Nanobody design against human ACOT12

The target is human acetyl-coenzyme A thioesterase (ACOT12), an enzyme that hydrolyses acetyl-CoA. The site considered here combines a helical segment with neighbouring strands and loops.

Target sequence: CIHWDISKQASLSDSNVEALKKLAAKRGWEVTSTVEKIKIYTLEEHDVLSVWVEKHVGSPAHLAYRLLSDFTKRPLWDPHFVSCEVIDWVSEDDQLYHITCPILNDDKPKDLVVLVSRRKPLKDGNTYTVAVKSVILPSVPPSPQYIRSEIICAGFLIHAIDSNSCIVSYFNHMSASILPYFAGNLGGWSKSIEETAASCIQFLENPPDD

Starting nanobody: QVQLVESGGGLVQAGGSLRLSCAASGRTFSSYAMAWFRRAPGKEREFVAAISWSGRSTFYTDSVKGRFTISRDHAKNTVSLQMNSLRPEDTAVYYCAAQTYKVTYRSEEEYDYWGQGTRVTVSA

The predicted pose of the binder on its target:
Amino acid sequence: CIHWDISKQASLSDSNVEALKKLAAKRGWEVTSTVEKIKIYTLEEHDVLSVWVEKHVGSPAHLAYRLLSDFTKRPLWDPHFVSCEVIDWVSEDDQLYHITCPILNDDKPKDLVVLVSRRKPLKDGNTYTVAVKSVILPSVPPSPQYIRSEIICAGFLIHAIDSNSCIVSYFNHMSASILPYFAGNLGGWSKSIEETAASCIQFLENPPDD
Amino acid sequence: QVQLVESGGGLVQAGGSLRLSCAASGRTFSSYAMAWFRRAPGKEREFVAAISWSGRSTFYTDSVKGRFTISRDHAKNTVSLQMNSLRPEDTAVYYCAAQTYKVTYRSEEEYDYWGQGTRVTVSA
């Protein structure tokens, strides 16, 4: 886990984005589910399971990017997040968040401190990036109320198809602390991911007025 | 923290219909799975129906399948139970319940928030 250092902000931001792009570019992703507008891939490396959820969305890519990069709205569609609060606006494209998660299997609820780094497409490109990774921030130390957890690498790649539609790909390099949440019920974890993806599609296609 | 308020109960003749509604207040209604339970006089509270947080999955106890429909409205922060072809054995106090993301929907123990209940009486 990387210690937050304001003097290295730009390199940490670029590293966050690059980690997501490298995860997405890995070979060996296998399709494990295809349902209507949603395709789920998994990648098993040693003892780590990574997930890629590809969603066809009837919304312009730039709107999907704006909505998904604002993590204060994440709990509106994603049940894995109870609250998401901005700790600091580090730059126009980078924010630090404190995130709280639901209780799992009688454990204390989990929390996270993350850097969210976002990028618009380069000239002539069509891909938006929202990258997420945990950082150590001394001003927000672990507390006894929560189990401080870690996101190694997660985020969204959003590919414009046309002016009114996009493909939203969610990636998560799952840590051991989150894995039981998805895998502890073999019959239910794929359906849970499908439900989360469907909620994401609905949110992006019918955003709240606020 | 979520507060739940049920409405729509009352007296109806057998074969009739009622629509129950549950209004939710508080943060992040969309992150909760919602359910209806009922308690008939002299009996333990039992599962009736549940709907996933996305609304894509629904679950029903066998005795109400085909007669009851659970639905949710994210814009109004409500969950509803449409009850058709009512029978005297459906007479009970109906409770709305909410849980934060769990893998089972039928067990009373999985629900963290409960309403006060609304009475439904089905006359012969």

Residues are numbered sequentially along each chain, not by an antibody scheme. All structures and outcomes here are computed by a structural model, so they are plausible but untested by experiment. Each mutant is made from and compared with the template, the best design so far. The first template is the starting nanobody, which the model cannot place reliably on the target.

What happens when the nanobody receives S54->R and R56->G in CDR2, with V103->S, T104->Y and S107->Y in CDR3?

Prediction: Predicted binding is greatly improved, and this mutant becomes the template. A defined pose emerges. Binder S103 hydrogen-bonds to target D70 and Y97, which a valine side chain cannot do, and its backbone bonds to target Q95. Binder Y104 lies against target D70 and R118 and hydrogen-bonds to the backbone of target R66, a residue that binder Y107 also rests on. Binder R54 bonds to the backbone of target I87, while binder G56 makes no lasting contact. No single change can take the credit.

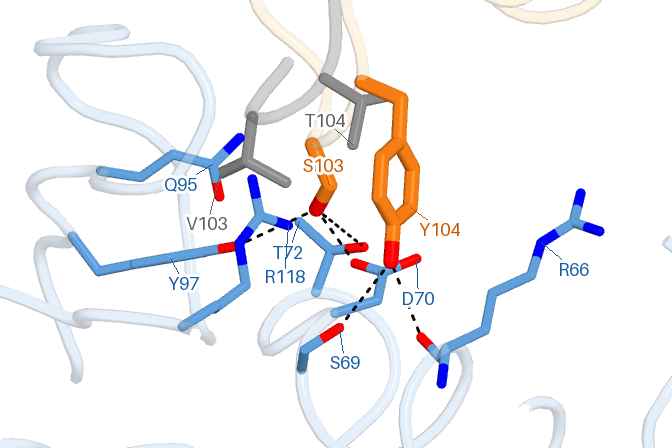
V103->S and T104->Y near target R66, D70, Q95, Y97 and R118, with the old binder laid onto the new pose; old side chains are gray, new ones orange and target residues blue. These views use one predicted model apiece and draw its polar contacts as dashes; a bond that most other predictions lack is treated as absent in the text.

What does Y104->K do on its own?

Prediction: It is predicted to be severely damaging. The ring that lies against target D70 and R118 is gone, and the nanobody has no reliable placement. A flexible lysine probably cannot replace that broad surface, and its charge may sit poorly beside the arginine.

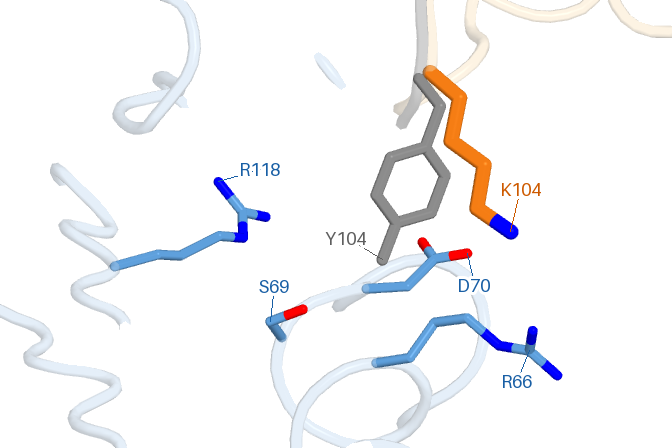
Y104->K with target R66, S69, D70 and R118.

How does the template respond to Q99->M in CDR3?

Prediction: Predicted binding is reduced. The glutamine rests against target W89, whereas with methionine the pose becomes uncertain. Methionine usually suits an aromatic neighbour, so this contact does not explain the loss.

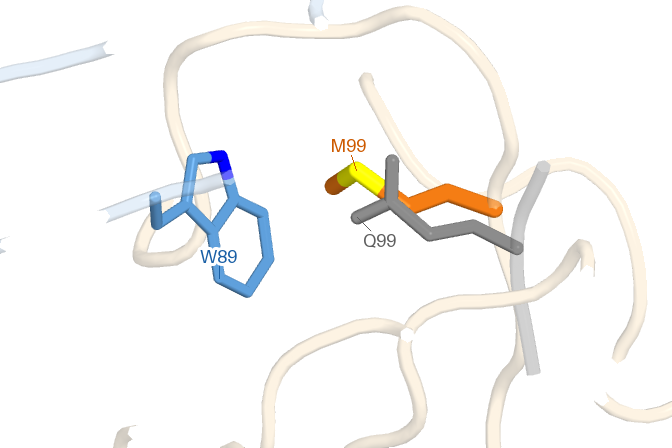
Q99->M beside target W89.

What follows from R27->F in CDR1, combined with Q99->L and Y101->R in CDR3?

Prediction: Predicted binding is probably reduced. In the template, binder R27 has no regular partner, binder Q99 touches target W89, and binder Y101 covers target V86 and W89. The mutant cannot be placed with confidence, leaving the part played by each change unclear.

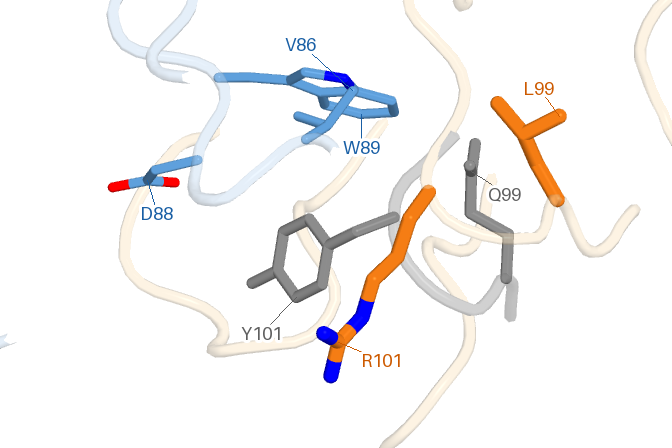
Y101->R and Q99->L with target V86, D88 and W89.

What if R27->F and Y101->R come with Y107->S instead?

Prediction: This set is predicted to be highly damaging. It removes two binder tyrosines, one lying on target V86 and W89 and the other on target R66, and no dependable pose remains. Lost aromatic packing is a possible cause, although the changes are not separated here.

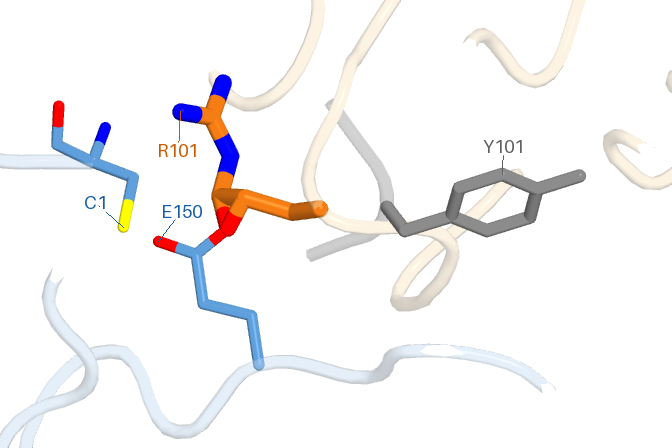
Y101->R with target C1 and E150, the old binder overlaid on the new pose.

How does Y101->R fare alongside G56->S in CDR2?

Prediction: The pair is predicted to be strongly advantageous, and both changes enter the template. Binder S56 grazes target D88, and binder R101 only brushes target V86, giving up the tyrosine's packing. Binder W53 now settles against target V86, D88 and W89. Hydrogen bonds from binder S52 and G55 to target D88 disappear, as does the one from the binder S103 backbone to target Q95. The gain may be indirect, with the large tryptophan ring taking over the patch that tyrosine vacates.

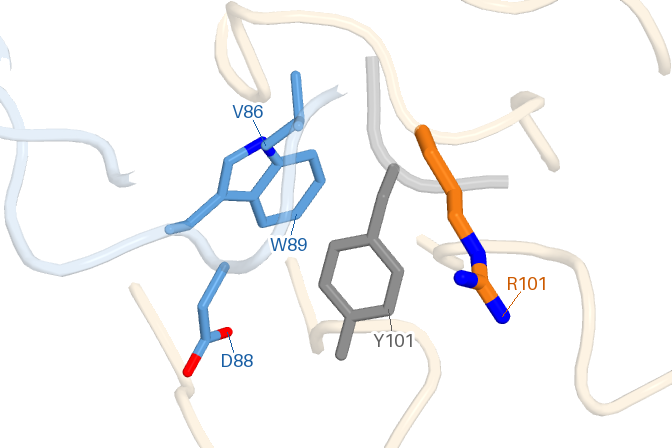
Y101->R with target V86, D88 and W89.

What is the effect of A50->L and S56->H in CDR2, plus S103->I, Y104->A and Y105->W in CDR3?

Prediction: Predicted binding is sharply reduced, and the model finds no convincing pose. Isoleucine cannot reproduce the side-chain hydrogen bonds of binder S103 to target D70 and Y97, and alanine lacks the ring of binder Y104. Bulkier residues also replace binder A50 near target W89, S56 near target D88, and Y105 on target W89 and E92. Lost contacts and crowding could both contribute.

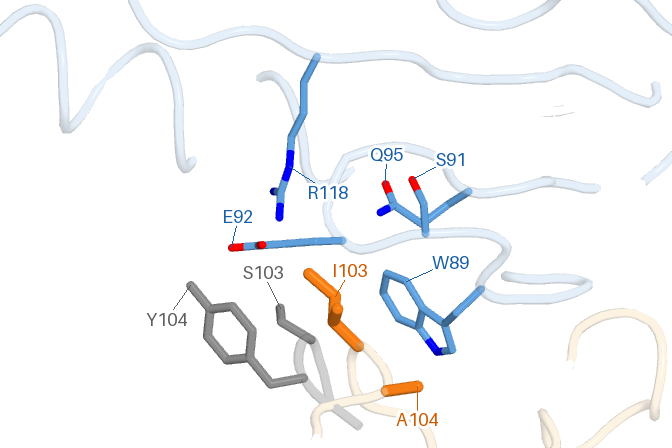
S103->I and Y104->A with target W89, S91, E92, Q95 and R118, the old binder overlaid on the new pose.

With S56 and R101 in the template, what do R27->F and Q99->L do?

Prediction: They are predicted to be very damaging. Binder position 27 still has no stable contact, and leucine touches target W89 as glutamine does. Elsewhere, binder S103 loses its hydrogen bond to target D70 and gains bonds to target Q95 and R118. That exchange may be unfavorable, but it does not clearly account for so large a drop.

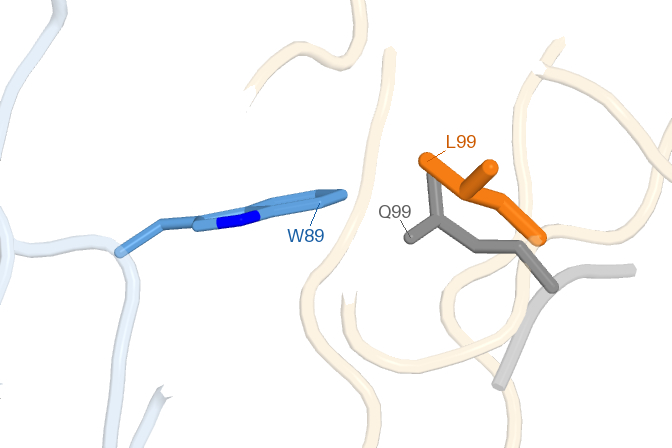
Q99->L beside target W89.

And if R27->F is paired with Q99->M?

Prediction: A reduction in predicted binding is likely, though not certain. Methionine keeps the contact with target W89, and binder F27 finds no steady partner. The binder S103 backbone regains its bond to target Q95, but binder Y104 loses its bond to the backbone of target R66. Comparison with the previous mutant suggests that methionine is less costly here than leucine.

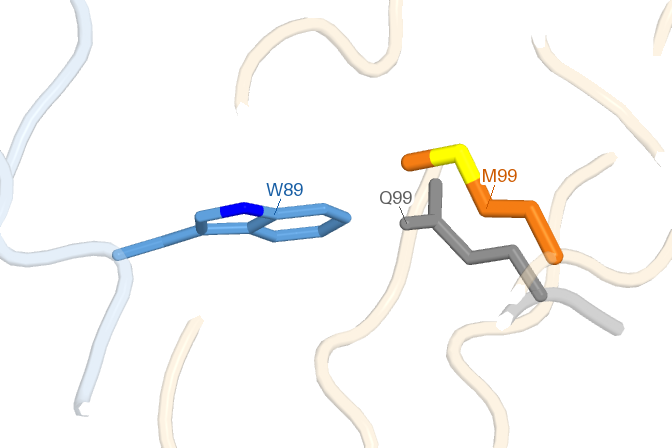
Q99->M next to target W89.

What comes of S57->R in CDR2 together with R101->I, K102->I, R106->G and Y107->E in CDR3?

Prediction: The combination is predicted to be severely damaging, and the pose is no longer well defined. In the template, binder S57 and K102 make hydrogen bonds with target W89, binder R101 skims target V86, binder R106 forms a salt bridge with target E92, and binder Y107 leans on target R66. Glycine cannot keep that salt bridge, but too much changes at once to blame one position.

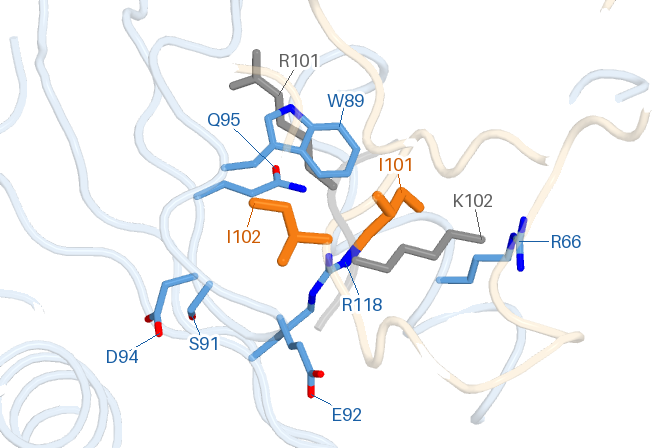
K102->I and R101->I with target R66, W89, E92, Q95 and R118, the old binder overlaid on the new pose.

What happens when S31->D in CDR1 accompanies R27->F and Q99->M?

Prediction: This mutant probably has reduced predicted binding. Neither CDR1 position engages the target steadily before or after, and binder residue 99 stays against target W89. Binder W53 loses contact with target D88, and binder Y104 loses its bond to the target R66 backbone. These losses may outweigh a bond gained between the binder S103 backbone and target Q95.

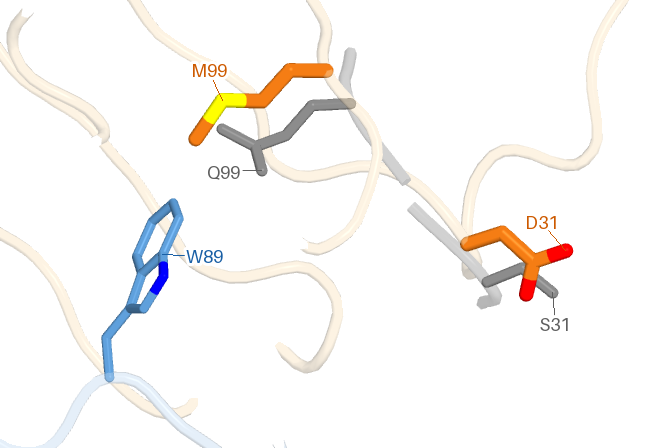
Q99->M and S31->D, with target W89.

How do R27->F, S31->D and Q99->M behave with S52->N in CDR2 and T100->P in CDR3?

Prediction: Predicted binding is improved, and all five changes pass into the template. Where binder S52 only grazes target D88 and W89, the longer asparagine hydrogen-bonds to the first and packs against the second. Binder M99 keeps the contact with target W89, while binder positions 27, 31 and 100 remain without stable partners. The binder S103 backbone gains bonds to target W89 and Q95, binder Y104 leaves target R66 to bond with the backbone of target S69, and binder S57 loses its bond to target W89.

Only S52->N and T100->P distinguish this mutant from the previous one, so the pair makes the difference. Asparagine offers a direct explanation, but proline may also help by stiffening CDR3.

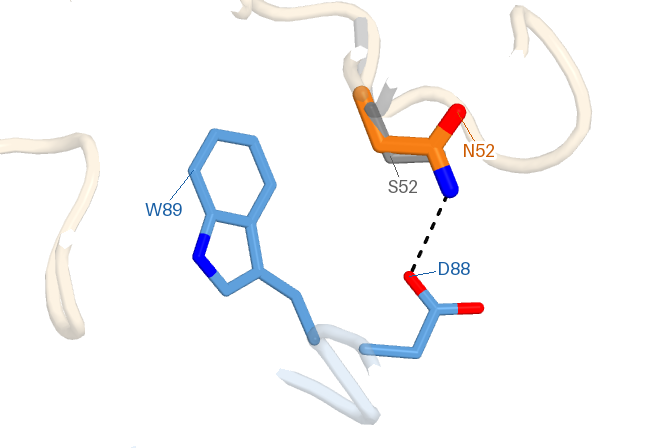
S52->N with target D88 and W89.

What does Y104->E do to this template?

Prediction: It is predicted to be highly damaging. Glutamate forms a salt bridge with target R118 and still touches target D70, but loses the tyrosine's hydrogen bond to target S69 and its packing against target S69 and Q95. Other contacts shift too: binder K65 gains a salt bridge with target E92, while binder F59 leaves target V90 and binder Y105 leaves target S91. As with lysine, a charge seems a poor substitute for the ring, and here it also sits beside the acidic target D70.

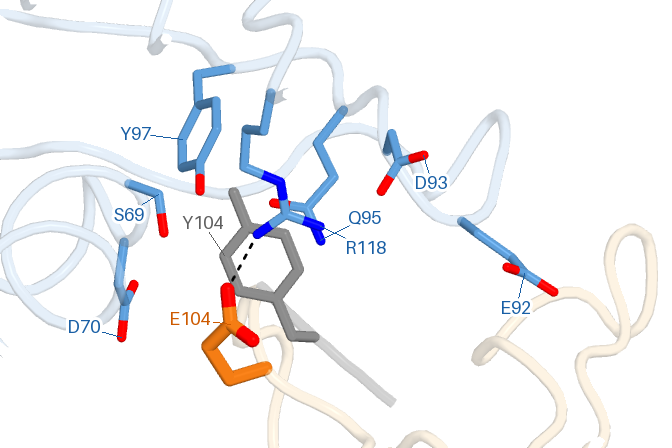
Y104->E with target S69, D70, E92, Q95 and R118.

What is the result of A50->T in CDR2?

Prediction: Predicted binding is reduced. Threonine presses against target W89, which alanine scarcely reaches, and binder S57 gains hydrogen bonds to target D88 and W89. However, binder W53 loses contact with target D88, binder F59 leaves target V90, and binder S103 loses its bond to target D70. Binder K102 also comes close to the like-charged target K73. The branched side chain may nudge the whole interface out of its better fit.

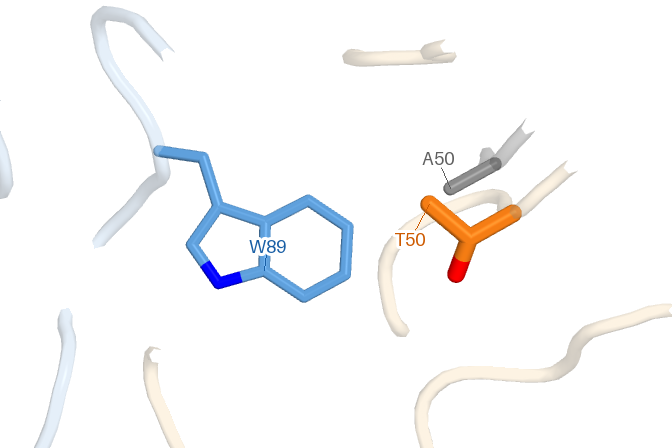
A50->T beside target W89.

The best design overall is the template carrying R27->F, S31->D, S52->N, S54->R, R56->S, Q99->M, T100->P, Y101->R, V103->S, T104->Y and S107->Y. Its predicted binding is greatly improved over the start, and its interface is modelled with moderate confidence.

Final nanobody: QVQLVESGGGLVQAGGSLRLSCAASGFTFSDYAMAWFRRAPGKEREFVAAINWRGSSTFYTDSVKGRFTISRDHAKNTVSLQMNSLRPEDTAVYYCAAMPRKSYYRYEEEYDYWGQGTRVTVSA

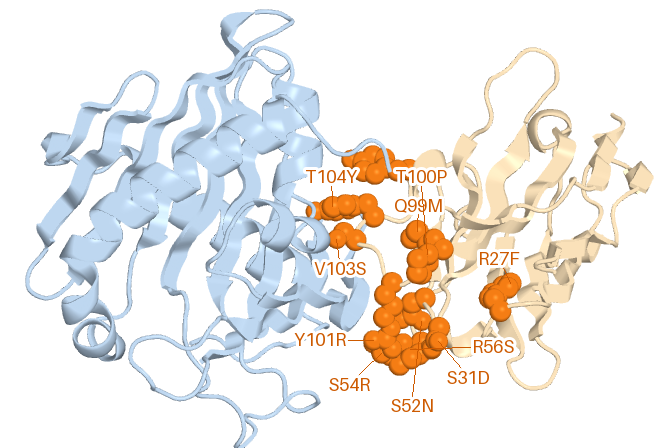
The final complex, with the target pale blue, the binder pale orange and side chains that differ from the start as orange spheres.

The predictions favor a binder that surrounds target W89, using aromatic W53, F59 and Y105 alongside A33, N52 and M99. Next to this patch, target D88 takes polar partners: a hydrogen bond from binder N52 and a salt bridge from binder R54. Near target D70, the favored arrangement is a small hydrogen-bonding serine at binder position 103 and a tyrosine at 104. Binder Y107 rests on target R66, and complementary charges complete the modelled interface, with binder R106 meeting target E92, binder E109 meeting target R66, and binder E110 meeting target R66 and K73.

The predictions disfavor lysine or glutamate at binder position 104, threonine in place of the small alanine at 50, and sweeping replacement of the CDR3 contact residues. Leucine at binder position 99 appears only in poorer mutants, and methionine there is unfavorable alone, so its presence in the best design is no evidence that it helps. Added contacts count for little when the surrounding packing and hydrogen bonds are lost in exchange.